# A nanobody against profilin-1, side chain by side chain

A proline sits in a loop just beyond the first helix of *Caenorhabditis elegans* profilin-1, an actin-binding protein. Its nonpolar ring and the alanines before it form part of the site where a nanobody, our binder, is modelled to dock.

Target sequence: MSGWNAYIDTMTAAAPSIKRCAIVGAADGSVWARTEADNVFKASEEELKTFVALFNDVTQVPAKGADIEGVHYVVPRTEESLIFGKKENTGFFAVKTKSAVLIAVYEGPNEVAAQVRKAVESMQTYLNNAGY

Starting binder: QVQLQESGGGLVQPGGSLRLSCAASGFTFSTYDMHWVRQAPEKGLEWVSTISYTGSNKWYKDSVKGRFTVSRDNAKNTLYLQMNSLKPEDAAQYYCADWYDMPTGSFGEFDSRGQGTQVTVSS

Computed backbone of the complex, before any changes:
């Protein structure tokens, strides 16, 4: 089991309404770790490469939305290192660190979404401070 | 404004059981994931358990798995921790919280928490 799997476990324990999540390389979308088994994060290499490239200019993302796991999301807003996607009662938060993009797909109301954002941003800060 | 009040702690012998409660007010409890966290004297905070807002997803620290059960009653705005087979190492002040910073092992500067309830395990 890679050391990156521990970060997956940490995020899902911090925000248990996360259904699936992954840590992928910021340069190429390569999967470093993801939820497995019954909650497999199922995004293709091509989709992840396209997805992480969105962080090259987050200001363009709200106009076109974002796709992950074959699902299209409306992106109501972005920040320099954060993309928030929404579809009905589901959504995702994606944040960029120095080396990686953290992606968490969740289901629940806006209050749960805020807790998911906090969990992902807390890990973003931790990984950046550790040099990743 | 979030208000959390823990209760149900006490003195038990090793192998005993306790049920902790956390009464919540000042927010819509049923839409928040919740945590149990504990602190032994002169030690840092230690995460114990997490439960999703519906109660459908539950997580436990490895050392308590199989002995502790987290649950919630959203109609009563109450979070519970059933603690069975208690060991001396479980003795601590127990807190419920709507946030716990897992990477740093802290509540953070502005996160809410209750006053806690003391669990003491002694022969």
């Amino acid at each position: 089991m890679s050391g990156w799997n521990a970060y997956i476990d940490t995020m899902t324990a911090a925000a248990p309404s996360i259904k699936r999540c992954a840590i992928v390389g910021a340069a190429d979308g390569s999967v470093w770790a993801r939820t497995e088994a019954d909650n497999v994060f199922k995004a293709s290499e091509e989709e992840l490469k396209t997805f992480v490239a969105l962080f090259n200019d987050v200001t363009q993302v709200p106009a076109k939305g974002a796709d992950i796991e074959g699902v299209h999301y409306v992106v109501p807003r972005t920040e320099e290192s954060l993309i928030f996607g929404k579809k009905e009662n589901t959504g995702f938060f994606a944040v960029k660190t120095k080396s990686a993009v953290l992606i968490a797909v969740y289901e629940g109301p806006n209050e749960v979404a805020a807790q998911v954002r906090k969990a992902v941003e807390s890990m973003q800060t931790y990984l950046n401070n550790a040099g990743y | 404004q979030v208000q959390l009040q823990e209760s149900g702690g006490g003195l038990v012998q090793p192998g005993g059981s306790l049920r902790l409660s956390c009464a919540a007010s000042g927010f819509t409890f049923s839409t928040y994931d919740m945590h149990w966290v504990r602190q032994a004297p002169e030690k840092g905070l230690e995460w114990v358990s997490t439960i999703s807002y519906t109660g459908s997803n539950k997580w436990y620290k490895d050392s308590v798995k199989g002995r502790f059960t987290v649950s919630r009653d959203n109609a009563k705005n109450t979070l519970y921790l059933q603690m069975n087979s208690l060991k001396p190492e479980d003795a601590a002040q127990y807190y419920c919280a709507d946030w716990y910073d897992m990477p740093t092992g802290s509540f953070g500067e502005f996160d809410s928490r209750g006053q806690g309830t003391q669990v003491t395990v002694s022969s």

Every structure here, and every gain, loss or tie, is computed rather than measured. Each round mutates the best design so far, called the reference. Residues are numbered sequentially along each chain, not by an antibody scheme, and all mutations are in the binder.

## CDR3 and the C-terminal helix

Round 1 makes W99L. The binder's tryptophan lies against K118 and A119 in the target's C-terminal helix. Predicted binding after W99L is far worse than that of the reference. The mutant cannot be placed reliably on the target, so its contacts cannot be interpreted. Leucine probably covers too little of the helix to replace a broad indole ring.

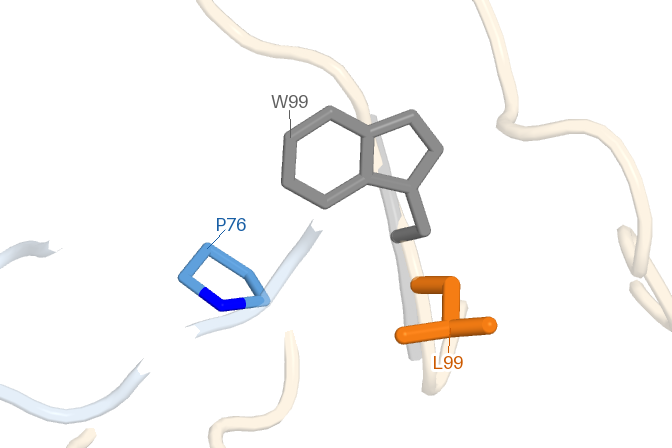
W99L near target P76, with the old binder laid onto the new pose; the old side chain is gray, the new one orange and the target's residues blue. Only one of the repeated predictions is pictured each time, with dashes for its possible hydrogen bonds; only those that persist from model to model count as bonds in the text.

## CDR1 and the proline loop

Round 2 tries D33Q. The aspartate touches target P16 and hydrogen-bonds to target S17, while its backbone bonds to target Q115. The computed verdict on D33Q is greatly reduced binding. No trustworthy pose emerges. Glutamine can form hydrogen bonds too, but it is longer and uncharged, and may meet the serine poorly.

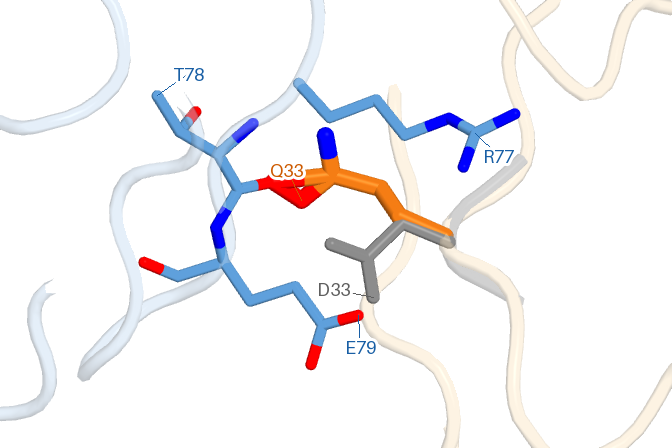
D33Q near target R77, T78 and E79, with the old binder overlaid on the new pose.

Round 3 replaces the same aspartate, beside target P16 and S17, through D33M. With this mutation, the binder is expected to grip the target far less well. Its placement is again uncertain. Methionine is a poor hydrogen-bond partner, which suggests that the polar contact matters here.

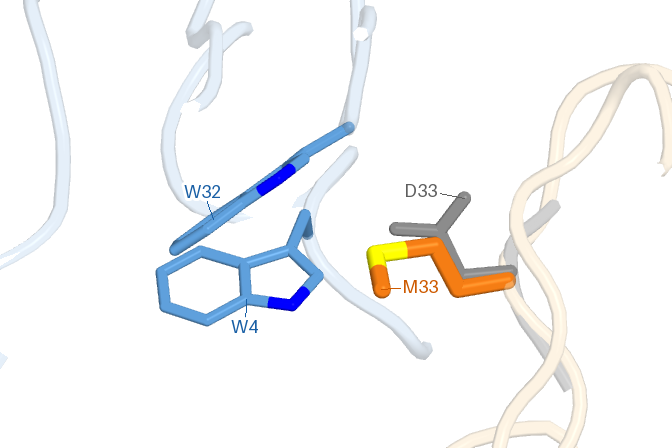
D33M near target W4 and W32, with the old binder overlaid on the new pose.

## CDR2 and the end of the first helix

Round 4 makes W59Y, where the tryptophan rests on target T12, A13 and P16. Predicted affinity shows a large improvement over the reference, and W59Y is carried forward. Tyrosine touches the same residues, and binder D33 gains a hydrogen bond to the backbone of target S17. The smaller ring may let the binder settle more snugly against the loop.

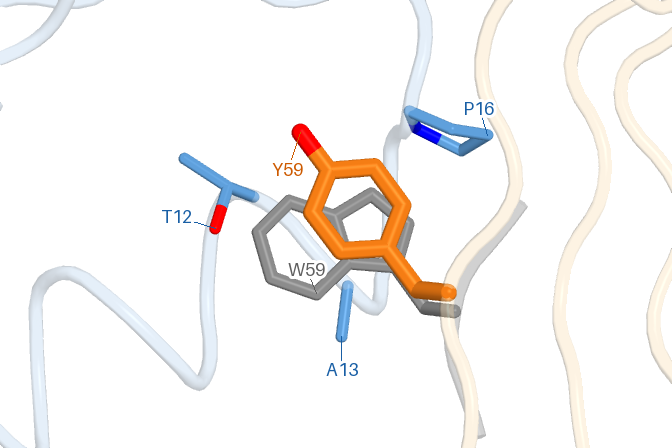
W59Y with target T12, A13 and P16.

## CDR1 and CDR3 across both helices

Round 5 tests P103L. This binder proline spans target T10 on the first helix and S122, M123 and Y126 on the C-terminal one. Modelled binding after P103L is far worse than that of the reference. Leucine keeps these contacts except target S122. Elsewhere, binder D33 and H35 lose their bonds to the target backbone at S17 and A14, and binder M102 leaves target A14. A new salt bridge from binder E109 to target K118, and packing of binder D33 against target Q115, do not compensate. Leucine's shape may nudge the whole binder out of register.

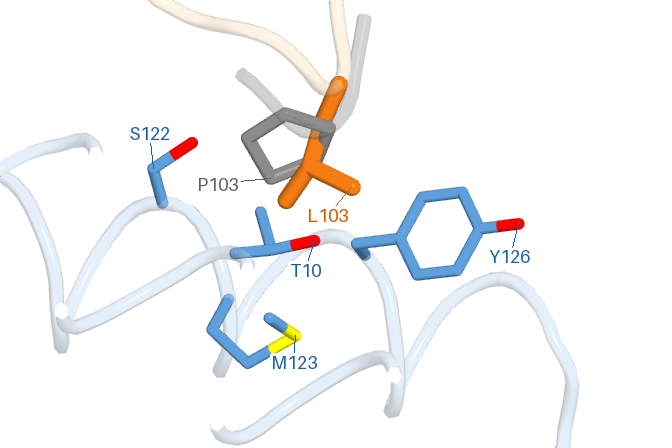
P103L with target T10, S122, M123 and Y126.

Round 6 introduces H35M. In the reference, the histidine touches target A14 and hydrogen-bonds to its backbone. The predicted verdict is sharply reduced binding. The model finds no dependable arrangement for the complex. A flexible methionine may be a poor substitute for a flat, rigid ring against the alanine.

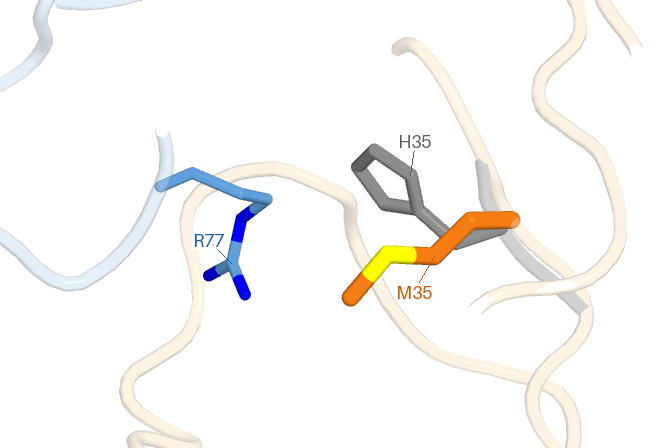
H35M near target R77, with the old binder overlaid on the new pose.

Round 7 combines H35F and P103V, changing the histidine on target A14 and the proline on target T10, S122, M123 and Y126. With this pair, the binder is predicted to grip the target far better, and both mutations enter the reference.

Binder F35 still touches target A14, without the hydrogen bond. Binder V103 keeps target S122, M123 and Y126, while both it and binder M102 lose target T10. The histidine's bond thus appears dispensable, and a ring at 35 may be what counts. Compact valine may also fit well, but neither mutation is tested alone, so the gain belongs to the pair.

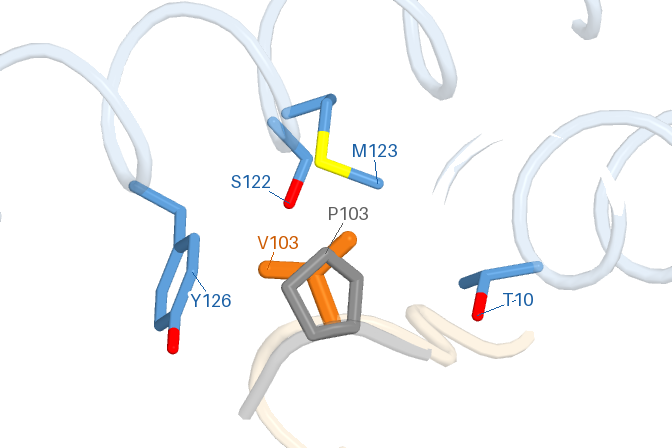
P103V with target T10, S122, M123 and Y126.

Round 8 pairs I51V with V103M. The isoleucine only grazes target P16, and the valine meets target S122, M123 and Y126. Computed affinity shows no real departure from the reference, which stays as it is. Both new residues keep the old contacts, while binder M102 trades target A13 for T10. Much the same surface is covered, which may explain the tie.

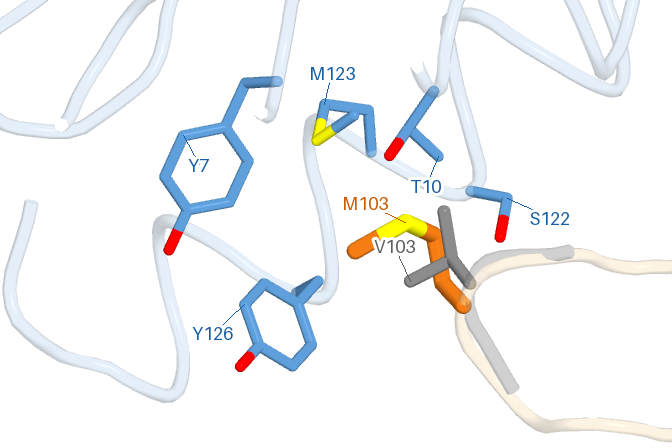
V103M with target Y7, T10, S122, M123 and Y126.

Round 9 makes D101S, at an aspartate that hydrogen-bonds to target S122. Binding after D101S is predicted to be far worse than that of the reference. The resulting pose is too uncertain to read. Serine may be too short to reach its partner, or the carboxylate may help hold CDR3 in shape.

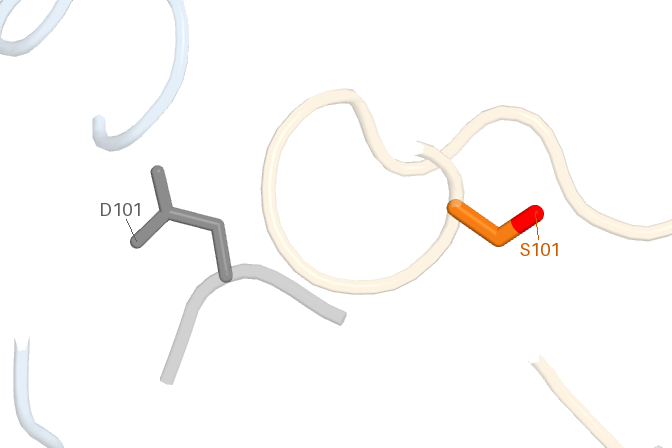
D101S, with the old binder overlaid on the new pose and no target residue near enough to draw.

Round 10 joins Y32H to V103M. The tyrosine leans on target E111, and the valine on target S122, M123 and Y126. The modelled verdict is essentially unchanged binding, so neither mutation is kept. Histidine adds a contact with target Q115, methionine now also reaches target Y7, and binder M102 again swaps target A13 for T10. Touching more residues need not improve a prediction.

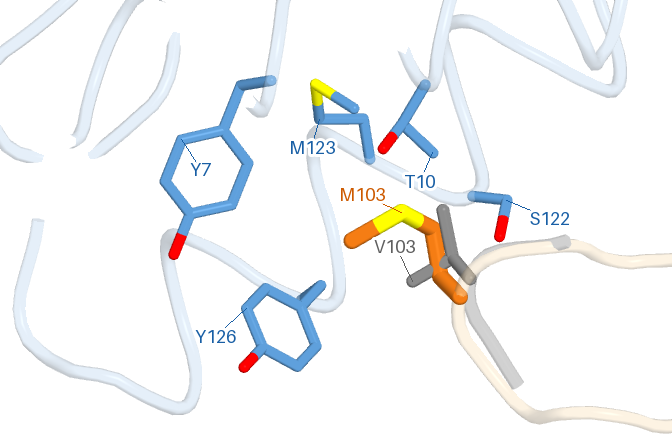
V103M beside target Y7, T10, S122, M123 and Y126.

Round 11 brings D98K and V103F. The aspartate bonds through its backbone to target Q115, and the valine still sits on target S122, M123 and Y126. With both mutations, the binder is expected to grip the target slightly better, and this design becomes the reference.

Lysine preserves the backbone bond despite the reversed charge. Phenylalanine keeps valine's partners and adds target Y7, T10 and M11. Binder Y32 gains target Q115, and binder M102 moves from target A13 to T10. A ring bridging both helices is a plausible source of the small gain, though its effect cannot be separated from that of D98K.

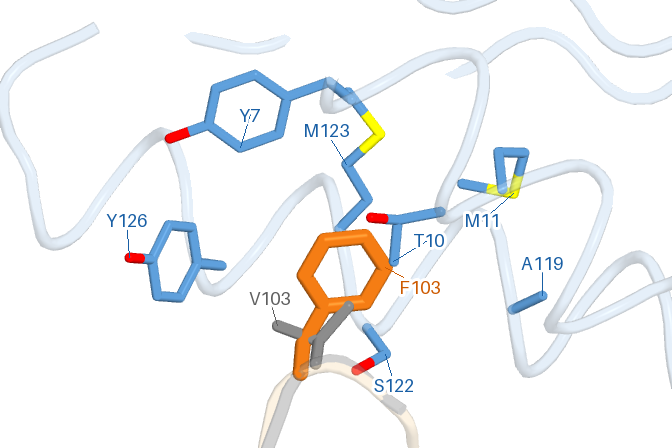
V103F with target Y7, T10, M11, A119, S122, M123 and Y126.

## Around target Q115 and its neighbours

Round 12 applies D33M to this reference. The aspartate touches target P16, bonds to both the side chain and backbone of target S17, and uses its own backbone to bond to target Q115. Predicted affinity declines steeply from the reference. As in round 3, no credible pose results, suggesting that the changes made elsewhere cannot replace the aspartate's polar contacts.

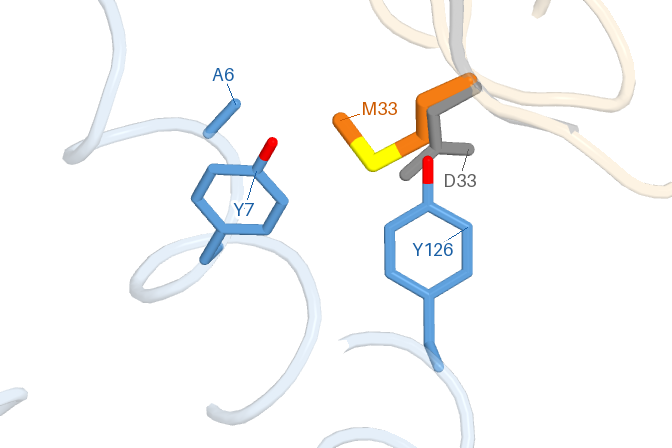
D33M near target A6, Y7 and Y126, with the old binder overlaid on the new pose.

Round 13 combines W99L and F103N. The tryptophan covers target Q115, K118 and A119, and the phenylalanine spans target Y7, T10, M11, S122, M123 and Y126. Computed binding after these mutations is far worse than that of the reference. The binder has no well-defined position, plausibly because both aromatic surfaces are gone. W99L alone does similar damage in round 1, so the cost of the asparagine is unknown.

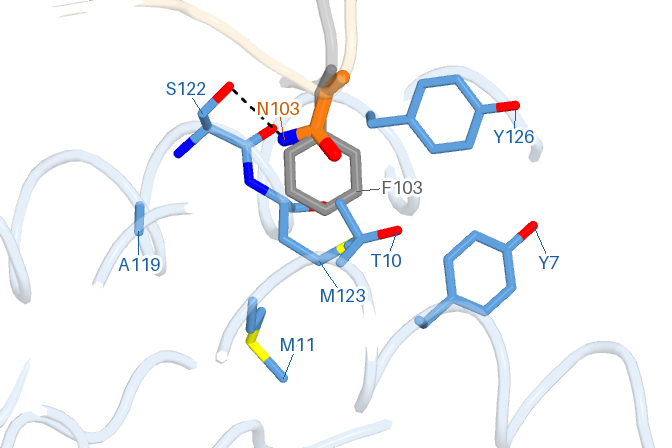
F103N with target Y7, T10, M11, A119, S122, M123 and Y126.

Round 14 tries D33Y, at the aspartate that contacts target P16, S17 and Q115. The predicted verdict is reduced binding, and the reference stands. Tyrosine lies against target A14, A15, P16 and Q115, bonds to the target backbone at A14 and Q115, and keeps its own backbone bond. The bonds to target S17 disappear. Binder N57, W99 and F103 also lose packing against target P16, Q115 and Y7, respectively, while binder M102 regains target A13. Tyrosine's new contacts may partly offset these losses, which would explain why it costs less than glutamine or methionine.

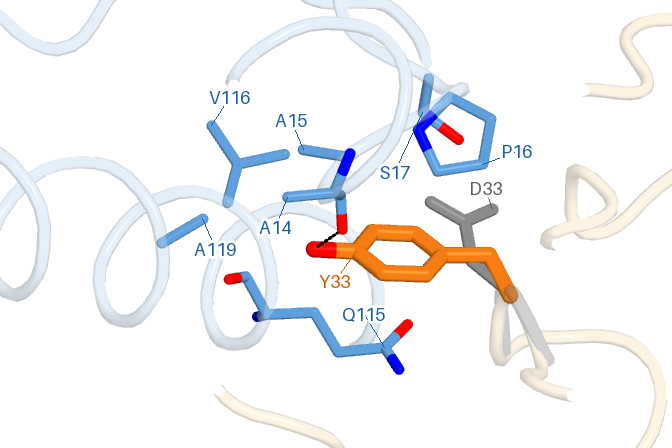
D33Y with target A14, A15, P16, S17, Q115, V116 and A119.

## The whole interface

The best design is the reference from round 11, carrying H35F, W59Y, D98K and P103F relative to the start. Its predicted binding is far better than the starting binder's, and its interface is modelled with confidence.

Final binder: QVQLQESGGGLVQPGGSLRLSCAASGFTFSTYDMFWVRQAPEKGLEWVSTISYTGSNKYYKDSVKGRFTVSRDNAKNTLYLQMNSLKPEDAAQYYCAKWYDMFTGSFGEFDSRGQGTQVTVSS

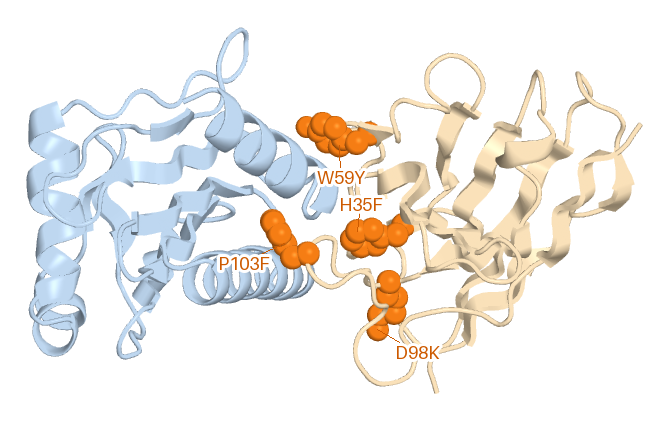
The final complex, with the target pale blue, the binder pale orange and the side chains that differ from the start as orange spheres.

At the target's proline loop and the alanines before it, the predictions favor a short polar anchor among aromatic rings. Binder position 33 does best as aspartate, bonded to target S17, and position 59 prefers tyrosine to the bulkier tryptophan. Position 35 appears to want a ring against target A14, with phenylalanine in the best design.

Along the target's C-terminal helix, they favor a broad tryptophan at binder position 99 and an aspartate at 101 that reaches target S122. Binder position 103 accepts several hydrophobic side chains alongside F35: designs with valine and methionine are level, and phenylalanine, together with K98, is slightly ahead. Binder positions 32, 51 and 98 seem tolerant, although they are only changed in pairs.

The changes to avoid in the binder are replacing D33, shortening D101 to serine, and trading the rings at 35 and 99 for methionine and leucine. Leucine at 103 also fares badly, at least alongside H35, so a hydrophobic side chain there probably needs the right shape as well.